# Fitting a Minibinder to Restriction Endonuclease Subunit S

A surface that mixes oily side chains with charged ones poses a chemical problem: a binder has to cover the first kind while leaving the second with water or a suitable partner. This site on bacterial restriction endonuclease subunit S spreads that mixture over helices, strands and loops.

Target sequence: MQEKYKSMSNVPNLRFPEFSDEWEVKKLGDIGDVKMCRRIFSDETSSIGDIPFFKIGSFGKEADAFISKELYLDYRKRFSYPKKGDVLISAAGTVGRTVVFTGEDAYFQDSNIVWIDNDNANVNNDFLFYILKIVKYNTEGGTIQRLYNSILKSTKFNSPKISEQNKIYNFLNLIDDRIQT

Starting minibinder, 63 residues: MTEDEKIKEIEKALGMPPDPKKIKAFKEAIDAEIKEDGGKMSAEEFAKFFYGFLKIQLEANNQ

Co-folded model of the target and the binder:
Amino acid sequence: MQEKYKSMSNVPNLRFPEFSDEWEVKKLGDIGDVKMCRRIFSDETSSIGDIPFFKIGSFGKEADAFISKELYLDYRKRFSYPKKGDVLISAAGTVGRTVVFTGEDAYFQDSNIVWIDNDNANVNNDFLFYILKIVKYNTEGGTIQRLYNSILKSTKFNSPKISEQNKIYNFLNLIDDRIQT
Amino acid sequence: MTEDEKIKEIEKALGMPPDPKKIKAFKEAIDAEIKEDGGKMSAEEFAKFFYGFLKIQLEANNQ
Repeated sequence: MQEKYKSMSNVPNLRFPEFSDEWEVKKLGDIGDVKMCRRIFSDETSSIGDIPFFKIGSFGKEADAFISKELYLDYRKRFSYPKKGDVLISAAGTVGRTVVFTGEDAYFQDSNIVWIDNDNANVNNDFLFYILKIVKYNTEGGTIQRLYNSILKSTKFNSPKISEQNKIYNFLNLIDDRIQT
Repeated sequence: MTEDEKIKEIEKALGMPPDPKKIKAFKEAIDAEIKEDGGKMSAEEFAKFFYGFLKIQLEANNQ
């Protein structure tokens, strides 16, 4: 129990007892660049098709728009596309909603659905997922209507080293799994 | 704050719907993980830890 370890405002009053390293204040922009898929125009979509195209209203739900497999394969090859484990973030509608990309064949609306291109070197995506669920974004005097890239990148959090991130994640994920059932 | 109140704040921050059965499941999951970890942290201590973790993350962006 480390309740007496209290002089550092960026470390919880209590921690798992095996950890004593300092935490670092980081910005989301320090983890990686904000990426998005190439824009899809309305004449490139259909109501029925092979590749679900998720827009803000369908994000995390059932797709109501689709693109051709040819367009999907071309665009994911030539332009930014998320990797398995990347945390997708809604920038409009329910701002800050997160969905982990599991590698499914899918495409995502530009600017409204973004991710941080994280190499997992200093913050792993498993821990980042919980950070993104917790943080509050800066709203200049009101309810945020859109999560601009500048707001996302300037958002701060307190980060332990990877080993402590893994411990925190494993507890949270294990508890999530038990509660979900 | 009570242990149950801290657990409710944790569930709220994670977007979990409120449910008394989930509080029980949360405590049981913590107790199981504590057993695997050699019994070094109680469910109350973990709730205290995670509530503190939430607090520092929320405060990181206060000016």

All structures here are computed, and every gain or loss in binding is a prediction, with no measurement behind it. Each candidate is made from the baseline, the best design so far, and compared with it.

## 1. F46I

What follows when F46I replaces a ring in binder helix 3 with a branched chain?

The candidate is predicted to bind about as well, so the baseline stays. Binder F46 rests against target F16, F171 and I175, and isoleucine keeps the first two. Binder M16 now reaches I175, which may compensate.

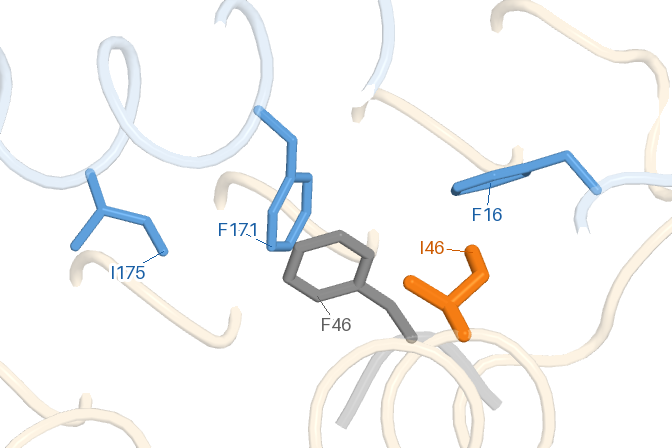
F46I is shown with the old side chain in gray, the new one in orange, and target F16, F171 and I175 in blue. Only one of the repeated predictions is pictured each time, with dashes for its possible hydrogen bonds; the description keeps to bonds found in a majority of the models.

## 2. F49Q/L58Y

How does the binder fare with F49Q/L58Y, both in helix 3?

It is predicted to bind worse, and the pair is dropped. In the baseline, binder F49 lies among target P12, L14, R15, F16 and I168, while binder L58 meets target I134 and K136. The candidate cannot be placed reliably. Polar glutamine may suit the ring's largely oily surroundings poorly, but either change could be responsible.

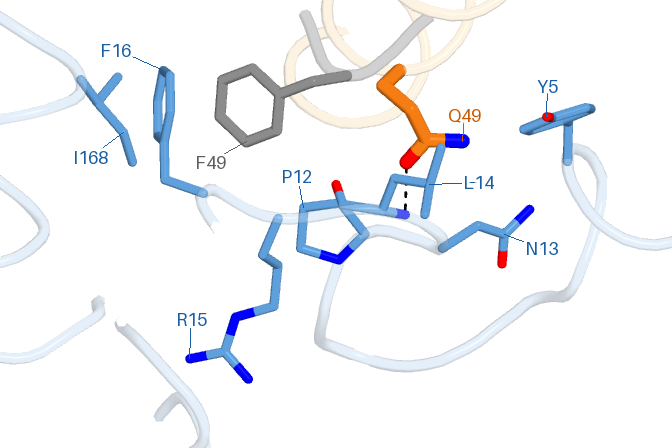
F49Q appears with target residues including P12, L14, R15, F16 and I168.

## 3. M16Y

What does M16Y do in the loop after binder helix 1?

Predicted binding is essentially unchanged, and methionine stays. Tyrosine preserves the contact with target I179 and adds packing and a hydrogen bond with target D176. That bond may only replace ones both groups already make with water.

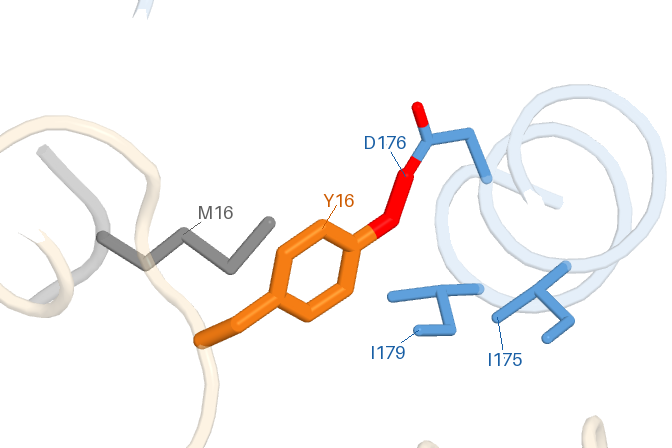
M16Y is shown near target I175, D176 and I179, with the old binder laid onto the new pose.

## 4. F53Y

F53Y adds one hydroxyl to binder helix 3. What is the effect?

This candidate is predicted to bind far worse and is set aside. Binder F53 occupies a hydrophobic pocket formed by target W23, F127, I134 and I168. No dependable pose emerges for tyrosine, but a likely explanation is that its hydroxyl would be buried without enough room or a hydrogen-bond partner.

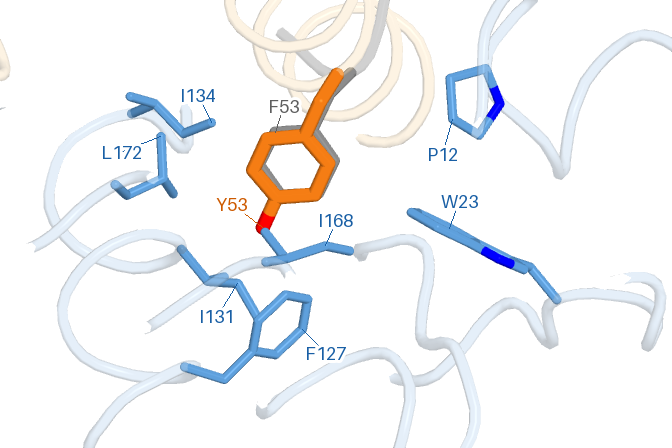
F53Y is drawn among target residues including W23, F127, I131, I134 and I168.

## 5. K22M/D37Y

What comes of removing two charges from binder helix 2 with K22M/D37Y?

The design is predicted to bind much as before, and neither change is kept. Binder position 22 trades a hydrogen bond to the backbone of target I179 for packing on that residue. Binder D37 has a salt bridge to target K167 but sits near the like charge of target E18. Tyrosine hydrogen-bonds to E18 and lies against target P17, E18 and K167. The gains and losses plausibly cancel.

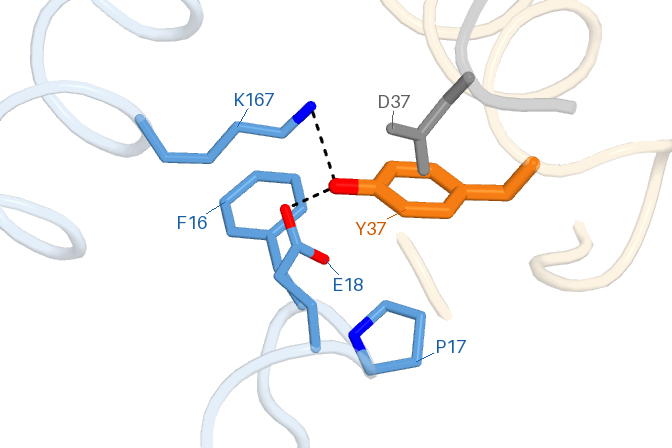
D37Y is shown by target F16, P17, E18 and K167, with the old binder superimposed on the new pose.

## 6. E33D/I56H

Where does E33D/I56H, spanning helices 2 and 3, leave the binder?

It is predicted to bind far worse, so the baseline stands. Binder E33 lies along target F171 and L174. Binder I56 nestles against target V11, P12, W23 and N158, with a backbone hydrogen bond to N158. The new arrangement is uncertain. Aspartate's shorter reach and histidine's polarity are both possible causes.

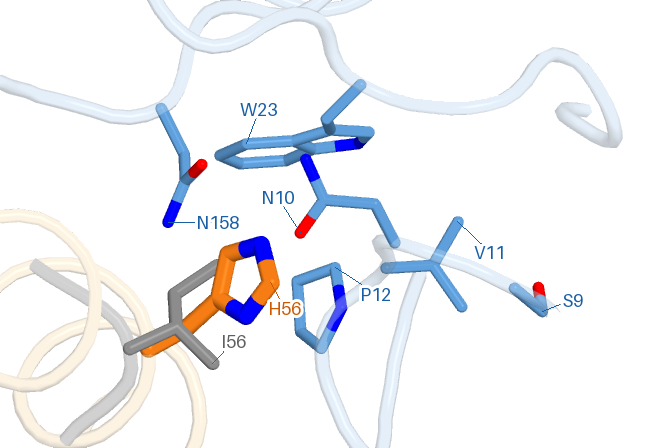
I56H appears with target residues including V11, P12, W23 and N158.

## 7. F46I/L54V

What happens when F46I/L54V shrinks two hydrophobic side chains in helix 3?

The candidate is predicted to bind better and becomes the baseline. Binder I46 again keeps target F16 and F171 while losing I175, and V54 only grazes target I134, where leucine sat more fully. Elsewhere, binder L14 gains target I134 and binder M41 gains target L14, perhaps because the helices settle differently. F46I alone makes no difference, so L54V seems to matter, though it may need its partner.

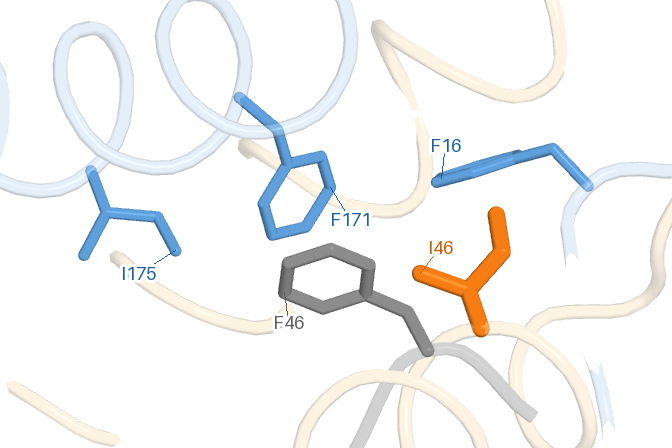
F46I is shown beside target F16, F171 and I175.

## 8. E33K/A60Y

E33K/A60Y reverses a charge in helix 2 and enlarges a residue at the end of helix 3. How does it compare?

Predicted binding is far worse, and both changes are discarded. In this baseline, binder E33 forms a salt bridge with target K167 and touches F171, while binder A60 sits against target K156. Lysine could repel K167 and tyrosine could crowd the strand, but without a trustworthy pose both remain inferences.

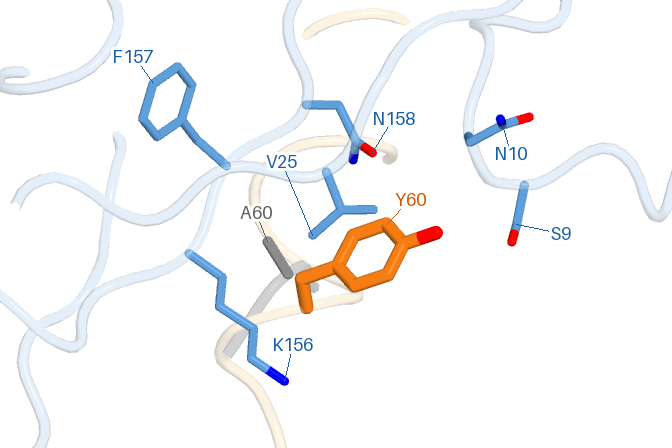
A60Y is drawn with target residues including K156, F157 and N158.

## 9. K48E

Does the charge reversal K48E in helix 3 matter?

Yes: the candidate is predicted to bind far better, and K48E is carried forward. Both side chains touch target L14, so direct contacts do not explain the gain. Binder D37 is no longer close to the like charge of target E18 in this model, and a broader electrostatic effect is possible.

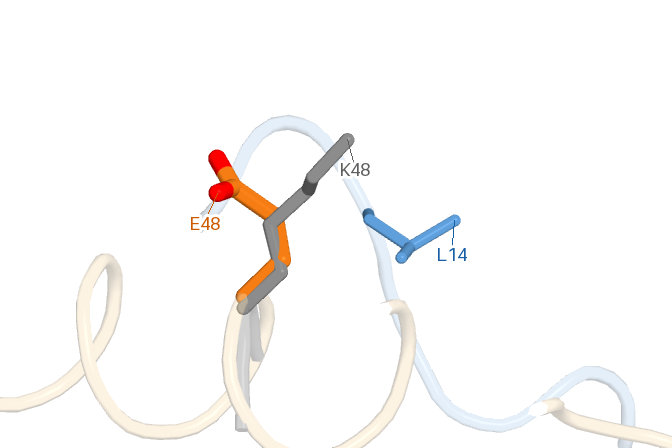
K48E is shown next to target L14.

## 10. A13Y/G52Y

What results from A13Y/G52Y, which puts rings at small positions in helices 1 and 3?

The pair is predicted to bind far worse and is not kept. Binder position 13 only brushes target K133 and I134, before and after. Binder Y52 makes fuller contact with target P12 than glycine does, while binder E48 loses target L14. These modest shifts do not account for so large a drop.

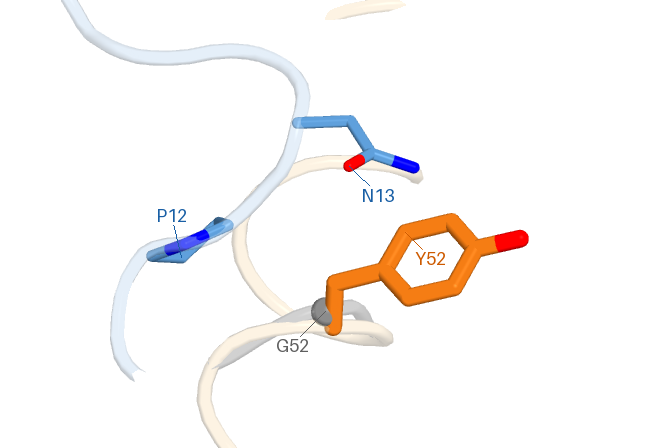
G52Y appears beside target P12 and N13.

## 11. E11L

How does swapping an acid for a hydrophobic residue in helix 1, E11L, turn out?

With leucine the design is predicted to bind better, making it the new baseline. Binder E11 has no consistent target contact, and L11 just reaches target I175. Binder L14 gains target L172, binder M16 gains target D176, and binder K22 hydrogen-bonds to the I175 backbone, although binder E28 loses a salt bridge to target R178. The benefit may come indirectly, through these neighbors.

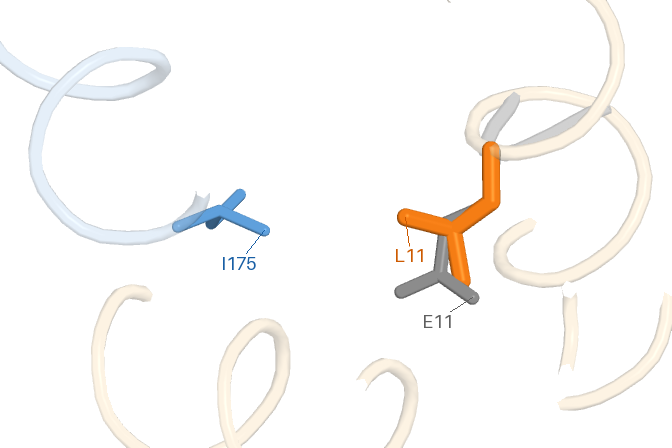
E11L is shown with target I175.

## 12. A29D/F50L

What is the effect of A29D/F50L, in helices 2 and 3?

This candidate is predicted to bind worse, leaving the baseline in place. Binder A29 touches target F171 and L174, whereas aspartate keeps only L174. Binder F50 spans target F16, I168, F171 and L172, and leucine loses the first two. Thinner hydrophobic coverage probably contributes, though the two changes cannot be separated.

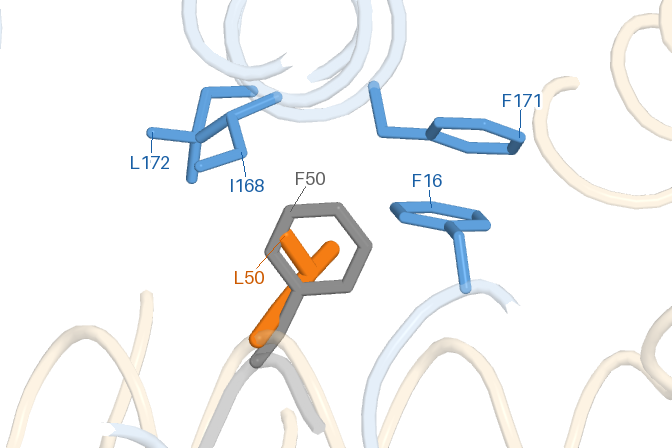
F50L is drawn among target F16, I168, F171 and L172.

## 13. L58Y

What does L58Y, late in helix 3, do alone?

It is predicted to bind about equally well, and leucine stays. The side chain's contact moves from target I134 to K136. This tolerance points toward F49Q as the trouble in candidate 2, although the baseline has since changed.

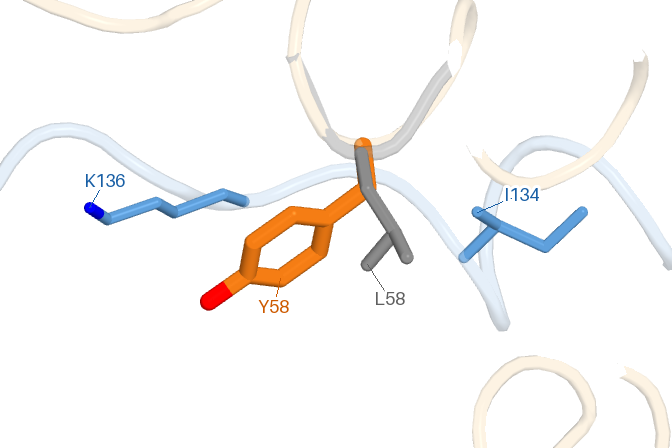
L58Y appears with target I134 and K136.

## 14. G52H

How does helix 3 respond to G52H?

Predicted binding holds level, and the change is not adopted. Glycine scarcely meets target P12, while histidine lies against P12 and N13. A ring evidently can fit here, so the loss in candidate 10 may reflect A13Y, tyrosine specifically at position 52, or their combination.

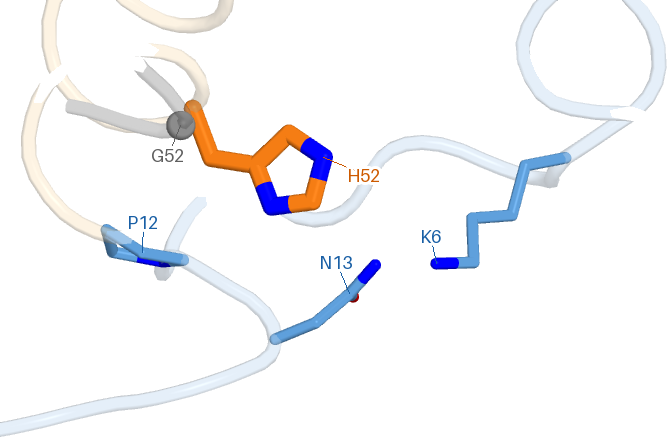
G52H is shown near target K6, P12 and N13.

## 15. E45K/F53L

E45K/F53L reverses a charge and removes a ring in helix 3. What follows?

The candidate is predicted to bind about as well as the baseline, which is retained. Binder position 45 touches target L14 either way. Binder L53 keeps target W23 and I168 but gives up F127, I131 and I134. Set beside F53Y, this suggests that the pocket accepts a smaller nonpolar group more readily than an added hydroxyl, though E45K could mask a cost.

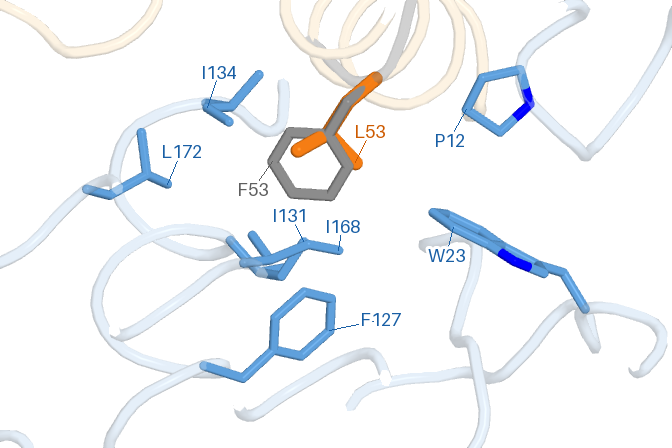
F53L is drawn with target residues including W23, F127, I131, I134 and I168.

## 16. F49Y

What does an added hydroxyl do in F49Y, also in helix 3?

It leaves predicted binding about the same, so phenylalanine remains. Tyrosine keeps the contacts with target P12, R15, F16 and I168 and hydrogen-bonds to target E164, while binder I56 loses its backbone bond to target N158. Having a polar partner may be why a hydroxyl is tolerated here, unlike at position 53.

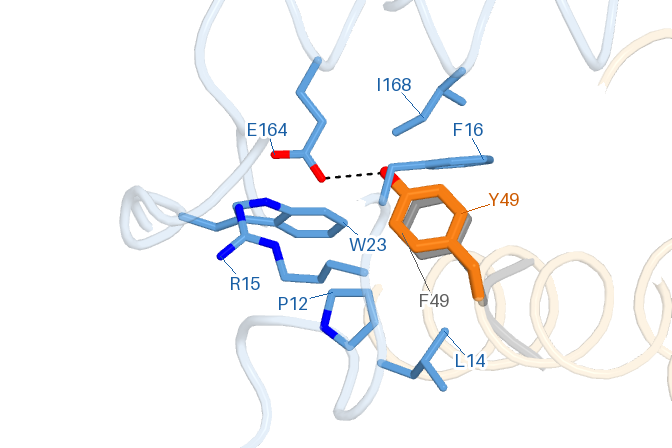
F49Y appears with target residues including P12, R15, F16, E164 and I168.

## 17. I56Q/L58M

How does I56Q/L58M, toward the end of helix 3, compare?

It is predicted to bind similarly, and the baseline is unchanged. Binder Q56 gives up packing on target W23 and N158, but keeps V11, P12 and the backbone bond to N158, and adds a hydrogen bond to the V11 backbone. Binder M58 retains target I134 and adds K136. The new contacts may offset the lost ones.

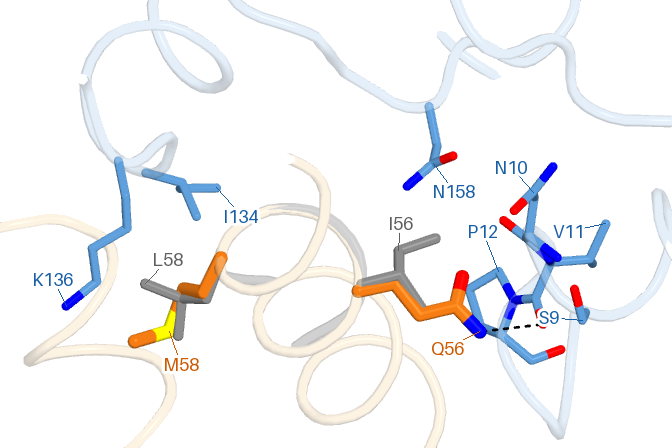
I56Q/L58M is shown with target residues including V11, P12, I134, K136 and N158.

## The best design

Candidate 11 ranks highest. It carries E11L/F46I/K48E/L54V and is predicted to bind far better than the start, with a confidently modelled interface.

Its sequence: MTEDEKIKEILKALGMPPDPKKIKAFKEAIDAEIKEDGGKMSAEEIAEFFYGFVKIQLEANNQ

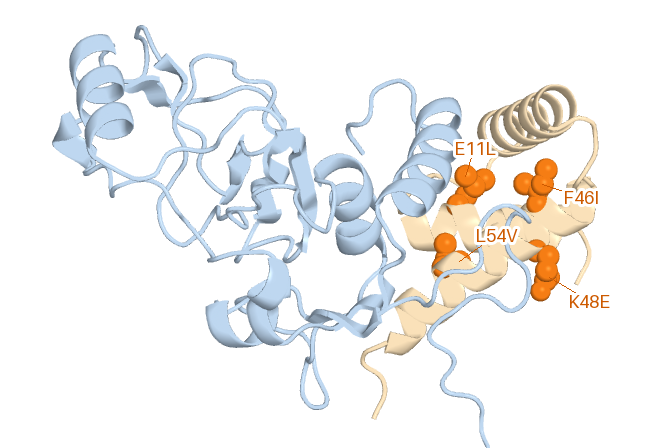
The whole complex shows the target in pale blue and the binder in pale orange, with side chains that differ from the start as orange spheres.

## What this target wants from a binder

The predictions favor a hydrophobic face on binder helix 3. Binder I46, F49 and F50 together cover target F16, I168 and F171, while F53 enters the pocket by target W23 and F127. Position 49 accepts phenylalanine or tyrosine, and position 53 appears to need a nonpolar side chain. The smaller I46 and V54 are favored as a pair, as are glutamate at 48 and leucine at 11, despite their sparse contacts.

Around this core, binder F26, A29 and I30 also cover target F171, and binder E33 pairs with target K167. Binder I56, Q57 and N61 hydrogen-bond to the target strand at N158 and K156. Binder position 58 tolerates several large side chains.

The predictions argue against a hydroxyl at binder position 53. Less certainly, since the evidence comes from paired changes, they disfavor glutamine at 49, aspartate at 29 with leucine at 50, shortening or reversing E33, histidine at 56, and tyrosines at 13, 52 or 60. Extra contacts or hydrogen bonds at the rim do not by themselves improve predicted binding.